User: The target is an HTH cro/C1-type domain-containing protein from a Chloroflexota bacterium.

Target sequence: MGVKRQLARPLGRGFPPDFPERLERFREASGLSWRSLATLLGVKPYRLREWRRGAVPNGQHLFALLTLAAALGLRDGVLMQPERDLRRGGGLDRRD

Starting minibinder sequence: SNEEERQRRKRILRKQIRGAKRRIGELGKQIQEILRRIRAVSEAIGSGKASGEELAELEAELGRLLEQLKAALRPFLAMKRYDSSLEAQLAALD

In silico complex, binder last:
Amino acid sequence: MGVKRQLARPLGRGFPPDFPERLERFREASGLSWRSLATLLGVKPYRLREWRRGAVPNGQHLFALLTLAAALGLRDGVLMQPERDLRRGGGLDRRD
Amino acid sequence: SNEEERQRRKRILRKQIRGAKRRIGELGKQIQEILRRIRAVSEAIGSGKASGEELAELEAELGRLLEQLKAALRPFLAMKRYDSSLEAQLAALD
């Protein structure tokens, strides 16, 4: 595949810079291991490690994560923080 | 003897752990499939091509899928806790 590590995504408009911290809190609160979370999302474990380091999930993976979190009661206040995101000009809001 | 009972208990726990892990795997695959279906329905809604009754049916299907996801997550998490308890019991026999 021709996708290379390119210069970082230029716009942070819709993606919270504290996403790795939210992901850590979500995983802890859910009771899932990182391996189980990767399995449920259908991703390789290395991809979660990249997200934990600041990589931005693609839309498919983000949707799956938010849906899983909603089902666990962990979307609001953990992954989605609308008031905080409005201050920063971005967020995980579905409208994006 | 006490050692024979201990070893028999270990064998039982190991069988139970294997069963628990197998069930966790099965539930995980079910959850992945439910997530794929939710995405497909959500994309159909977001496409803007459905209206009226068709849109209402898609929204109802999404709601049913979300309930199925919750229903699968509960036993998945319960089995994870059960597996952890069994592993602790096994470790205590060492």

Model: All structures and binding outcomes here are predictions from modeled target-binder complexes, not measurements.

User: With the starting binder as the baseline, what does F76→E do?

Model: The mutant is much less likely to bind, by the model. F76, on the binder's second helix, rests against the target's L32 and L40. With glutamate there, no reliable binding arrangement emerges. The probable cause is that a charged group is a poor substitute for an aromatic ring beside nonpolar leucines. The baseline keeps F76.

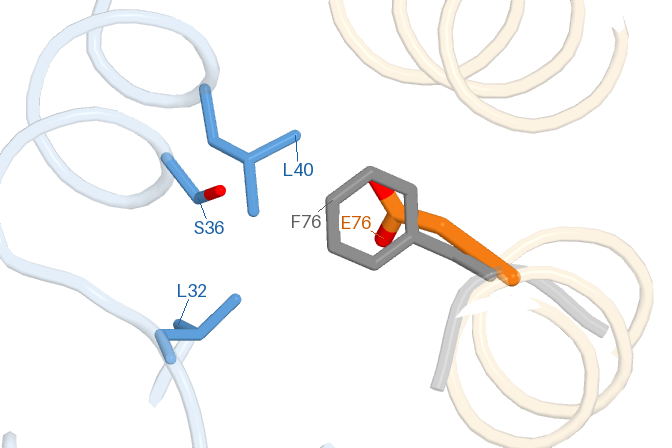
F76→E is overlaid on the baseline pose, with the old side chain in gray, the new one in orange and target L32, S36 and L40 in blue. Each close-up shows one of several predicted models, with close polar atoms joined by dashes; only those that persist from model to model count as bonds in the text.

User: What about K70→M?

Model: Binding is predicted to be less likely, so K70 stays. This second-helix lysine lies against the target's A71, whereas the methionine mutant cannot be placed with confidence. Methionine keeps a long side chain but drops the charge, and the contact with alanine does not explain why that matters.

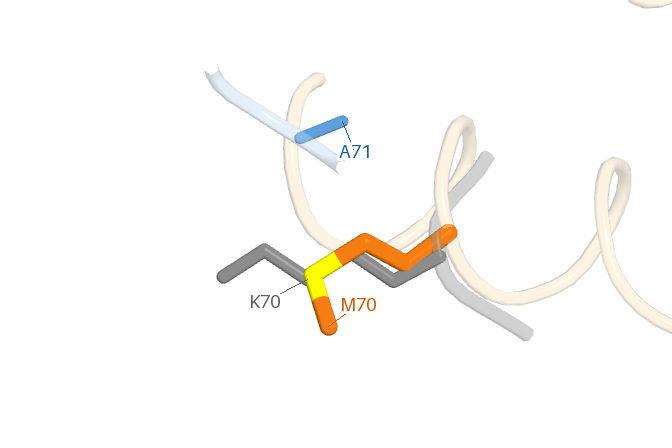
The binder's K70→M edit is shown beside target A71.

User: How does F76→H fare?

Model: The model makes it far less likely to bind. Phenylalanine's contacts with target L32 and L40 give way to an uncertain placement of the binder. Histidine retains a ring, but a smaller, more polar one that presumably suits these leucines poorly. The baseline is unchanged.

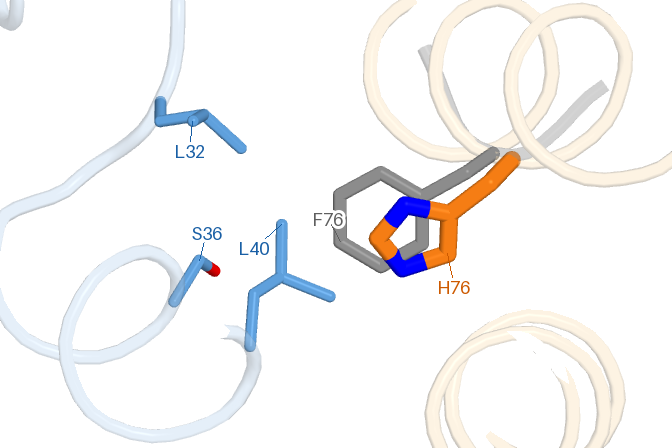
F76→H is laid onto the baseline pose near target L32, S36 and L40.

User: And R39→K, on the first helix?

Model: This mutant is less likely to bind, by the model, and is set aside. R39 lies against the target's Q60 and F63, while the lysine version has no dependable pose. Both residues are positive, so the difference may lie in arginine's reach and its flat guanidinium group, which can sit well against aromatic rings and amides.

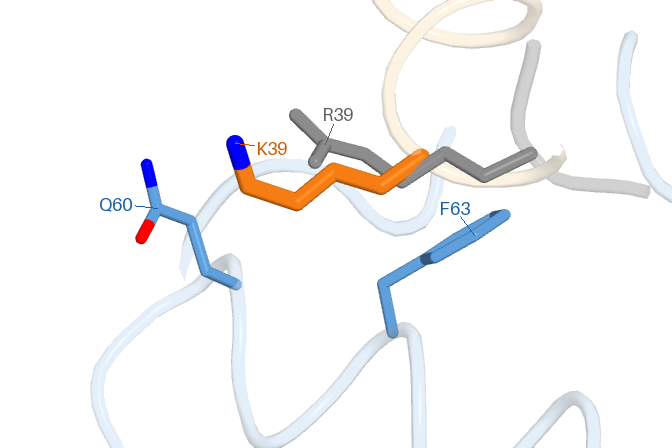
R39→K appears with target Q60 and F63.

User: What happens with I31→W?

Model: The predicted chance of binding falls steeply. I31, on the first helix, contacts the target's L40, and the model finds no convincing complex once tryptophan replaces it. The much larger ring system may not fit the space that isoleucine fills. I31 remains.

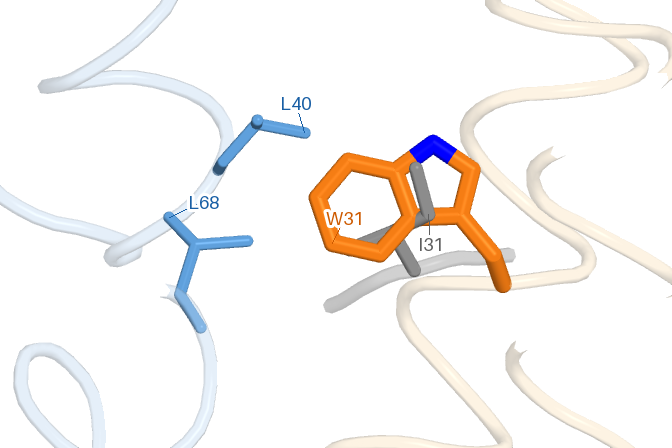
I31→W is superimposed on the baseline pose beside target L40 and L68.

User: What does L35→V give?

Model: It gives a mutant that is much less likely to bind, by the model. L35 reaches from the first helix to the target's T67, and with valine the binder's position becomes uncertain. Valine is also nonpolar, but it is shorter and less suited to helices, suggesting that shape matters here as well as hydrophobicity. The baseline keeps leucine.

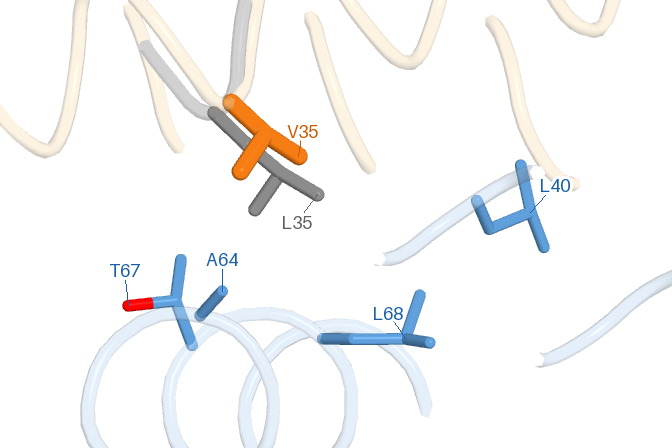
L35→V is shown among target L40, A64, T67 and L68.

User: How about S42→L?

Model: By the model, binding becomes less likely, so the edit is dropped. S42, on the first helix, sits against the target's F63. Leucine would seem a natural partner for that ring, yet the mutant has no well-defined placement. There may be room for only a small side chain.

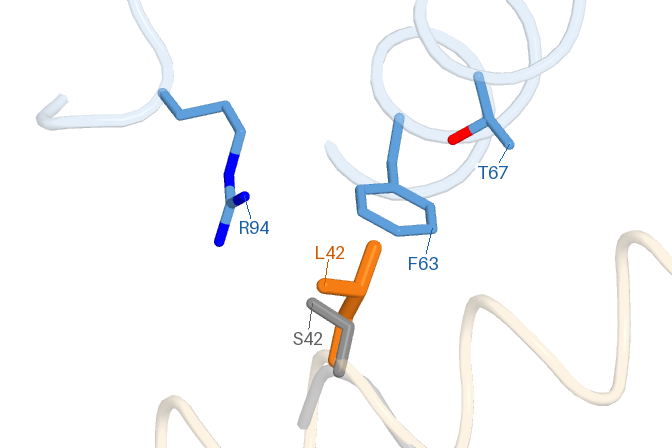
S42→L is overlaid on the baseline pose with target F63, T67 and R94.

User: What does G28→A do?

Model: The mutant is much more likely to bind, by the model. G28, on the first helix, only grazes the target's L40, and alanine lightly brushes both T39 and L40. So little added contact hardly explains so large a gain. Alanine favors helices far more than glycine does, so it plausibly steadies the stretch carrying binder I31, Q32 and L35. This mutant becomes the baseline.

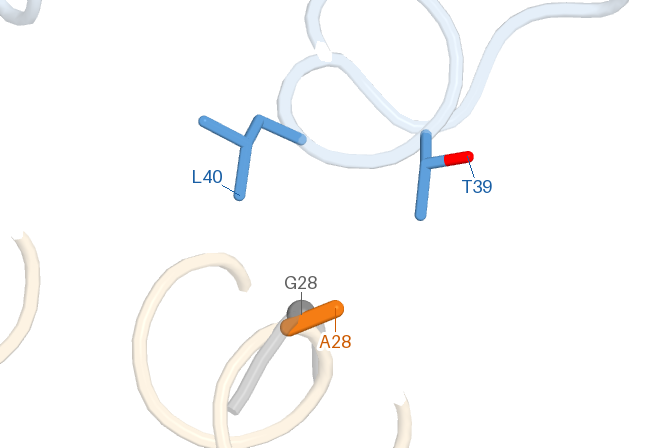
G28→A is shown near target T39 and L40, with the previous binder laid onto the new pose.

User: With A28 in place, what does F76→H do?

Model: Binding is again far less likely in the prediction. In this baseline F76 contacts target L32, S36 and L40, and histidine once more leaves the complex unresolved. Whatever A28 contributes, it does not appear to make up for losing phenylalanine, which stays.

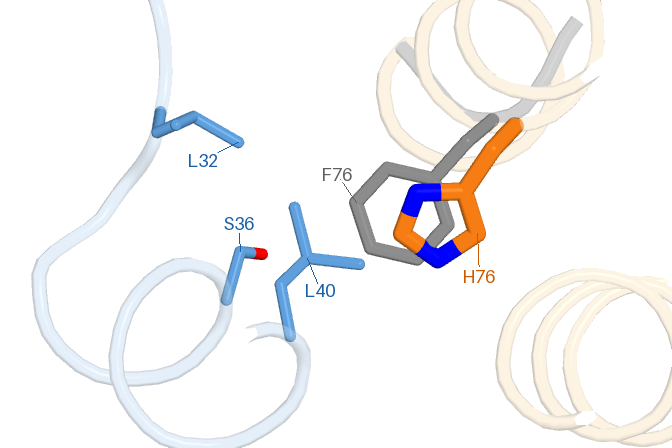
F76→H is superimposed on the A28 baseline pose beside target L32, S36 and L40.

User: And E59→Y?

Model: The model rates this mutant less likely to bind. Position 59 is on the binder's second helix, and neither glutamate nor tyrosine touches the target consistently, so the contacts do not explain the decline. E59 is retained.

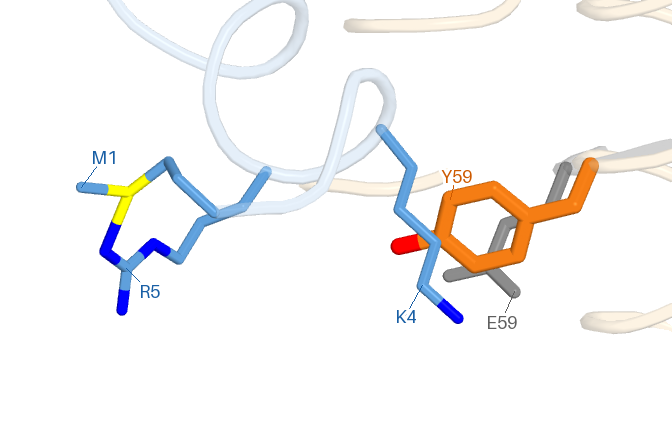
E59→Y is drawn with target M1, K4 and R5.

User: How does L66→M fare?

Model: It is more likely to bind, by the model. L66, on the second helix, only skims the target's T67, whereas methionine settles against A70 and A71. Its longer, flexible side chain seems to reach a small nonpolar patch that branched leucine misses. M66 joins A28 in the baseline.

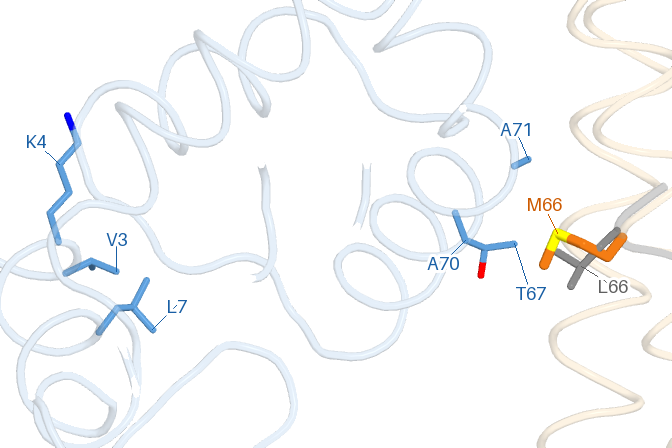
L66→M appears with target residues including T67, A70 and A71.

User: What about L35→W?

Model: Predicted binding becomes much less likely. L35 now nestles against target T67 and L68, and the tryptophan mutant yields no trustworthy arrangement. Since the smaller valine also does poorly, this spot appears to call for a particular fit, which tryptophan probably overfills. The baseline stands.

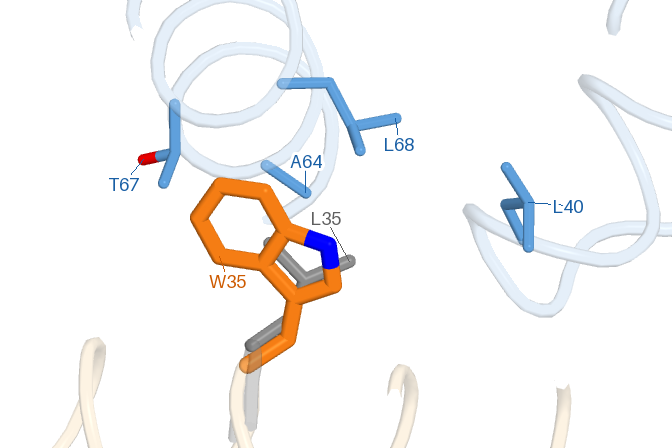
L35→W is laid onto the baseline pose among target L40, A64, T67 and L68.

User: What happens with L69→H?

Model: This mutant is far less likely to bind, by the model. L69, on the second helix, contacts target T67 and A71, while histidine contacts T67 and L68. Other binder residues shift too: L73 picks up target L40, but L35 loses target L68 and M66 loses target A71. A polar ring in this largely nonpolar cluster seems to disturb its neighbors' fit, so L69 stays.

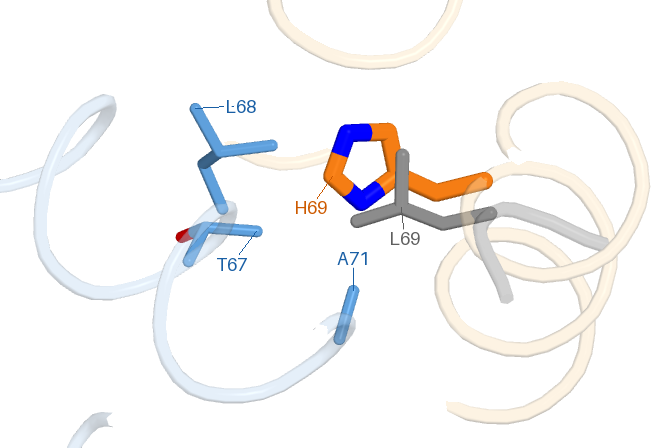
L69→H is shown beside target T67, L68 and A71.

User: How about S42→Q?

Model: The modeled likelihood of binding drops sharply. Serine rests against target F63, but with glutamine the binder cannot be positioned reliably. Nonpolar leucine and polar glutamine are both larger than serine and both do worse, which points toward limited space. The baseline keeps S42.

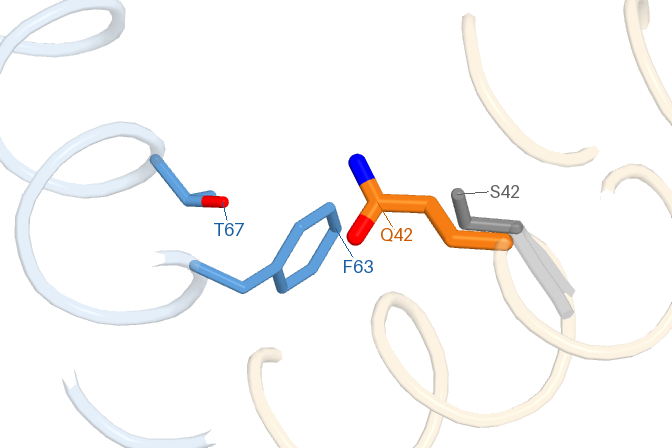
S42→Q is overlaid on the baseline pose near target F63 and T67.

User: And L35→A?

Model: By the model, it is much less likely to bind. Leucine's contacts with target T67 and L68 give way to an uncertain complex. Alanine suits helices well, so the likelier problem is that its methyl group cannot fill the space leucine leaves. The edit is not kept.

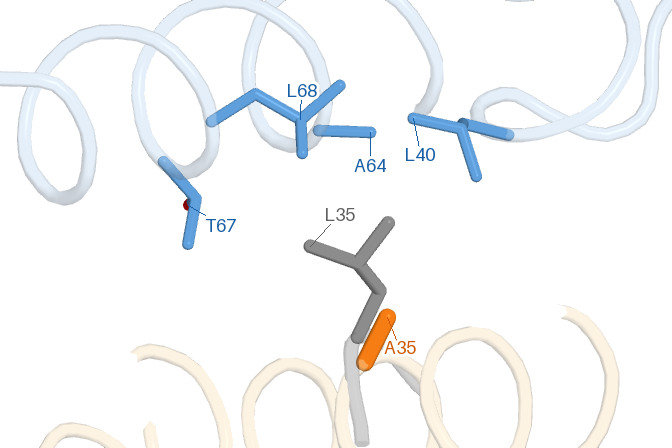
L35→A is superimposed on the baseline pose with target L40, A64, T67 and L68.

User: What does L35→P do?

Model: It makes binding far less likely in the model. Proline contacts target A64 and T67 in place of leucine's T67 and L68. Along the same helix, binder Q32 gains a contact with target G42, while binder S42 loses target F63. Proline lacks the backbone hydrogen needed for helical hydrogen bonding, so it may distort the helix as well as removing leucine's bulk. L35 remains.

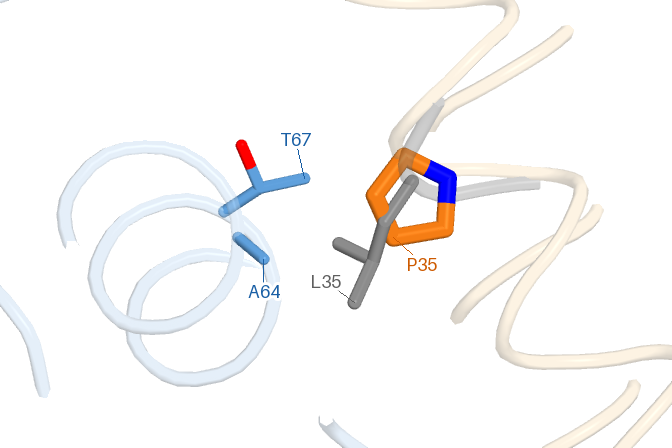
L35→P is shown by target A64 and T67, with the baseline binder laid onto the mutant's pose.

User: What about K80→D?

Model: The mutant is more likely to bind, by the model. K80, on the second helix, hydrogen-bonds to target S36 in the starting design but only brushes it in the current baseline. Aspartate forms hydrogen bonds with the target's S33 and S36 and with the backbone of S33. Its short side chain appears to put a carboxylate just where these groups can donate to it. Binder K21 also comes near target R35, a potentially unfavorable pairing of positive charges, but the net prediction improves and D80 enters the baseline.

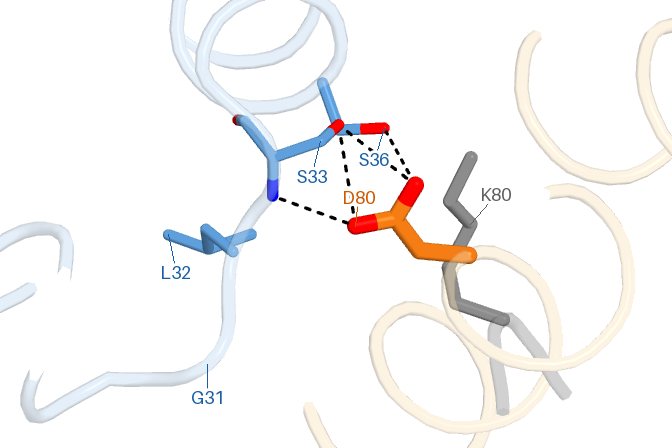
K80→D appears with target G31, L32, S33 and S36.

User: Which design ranks highest overall?

Model: The one combining G28→A, L66→M and K80→D. By the model, it is much more likely to bind than the starting design, and its interface is predicted with confidence.

Its sequence is: SNEEERQRRKRILRKQIRGAKRRIGELAKQIQEILRRIRAVSEAIGSGKASGEELAELEAELGRLMEQLKAALRPFLAMDRYDSSLEAQLAALD

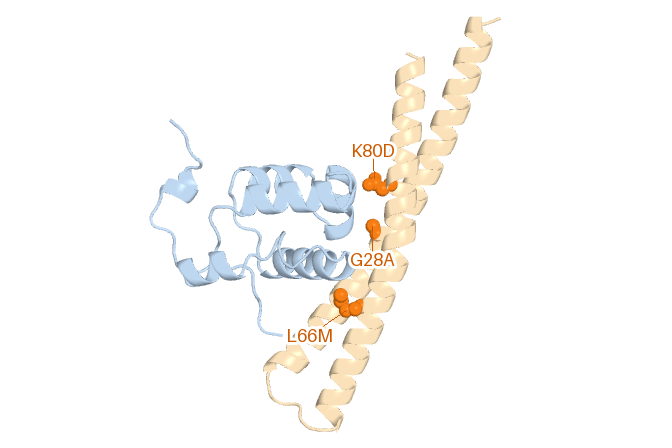
The whole final complex shows the target in pale blue and the binder in pale orange, with the side chains from G28→A, L66→M and K80→D as orange spheres.

User: What does this target want from a binder?

Model: The predictions favor two helices presenting a closely fitted, mostly nonpolar face. On the first helix, they favor helix-forming alanine at 28 beside target T39, isoleucine at 31 against target L40, and leucine at 35 against target T67 and L68. Around target F63, they prefer arginine at 39 and a small serine at 42.

On the second helix, they favor flexible methionine at 66 over target A70 and A71, leucine at 69 against target T67 and A71, and lysine at 70 beside target A71. Phenylalanine at 76 covers target L32, S36 and L40, and aspartate at 80 supplies a short hydrogen-bond acceptor for target S33 and S36.

Binder Q32 also hydrogen-bonds to the target backbone at T39 and L40, and binder I38, L73 and L77 extend the nonpolar face, though no mutant tests these positions.

The predictions weigh against polar or charged replacements at 69 and 76, extra bulk at 31, 35 and 42, and shorter side chains or proline at 35. Even the conservative edits L35→V and R39→K lower the predicted chance of binding, which suggests that this surface selects for side-chain shape as well as chemical class.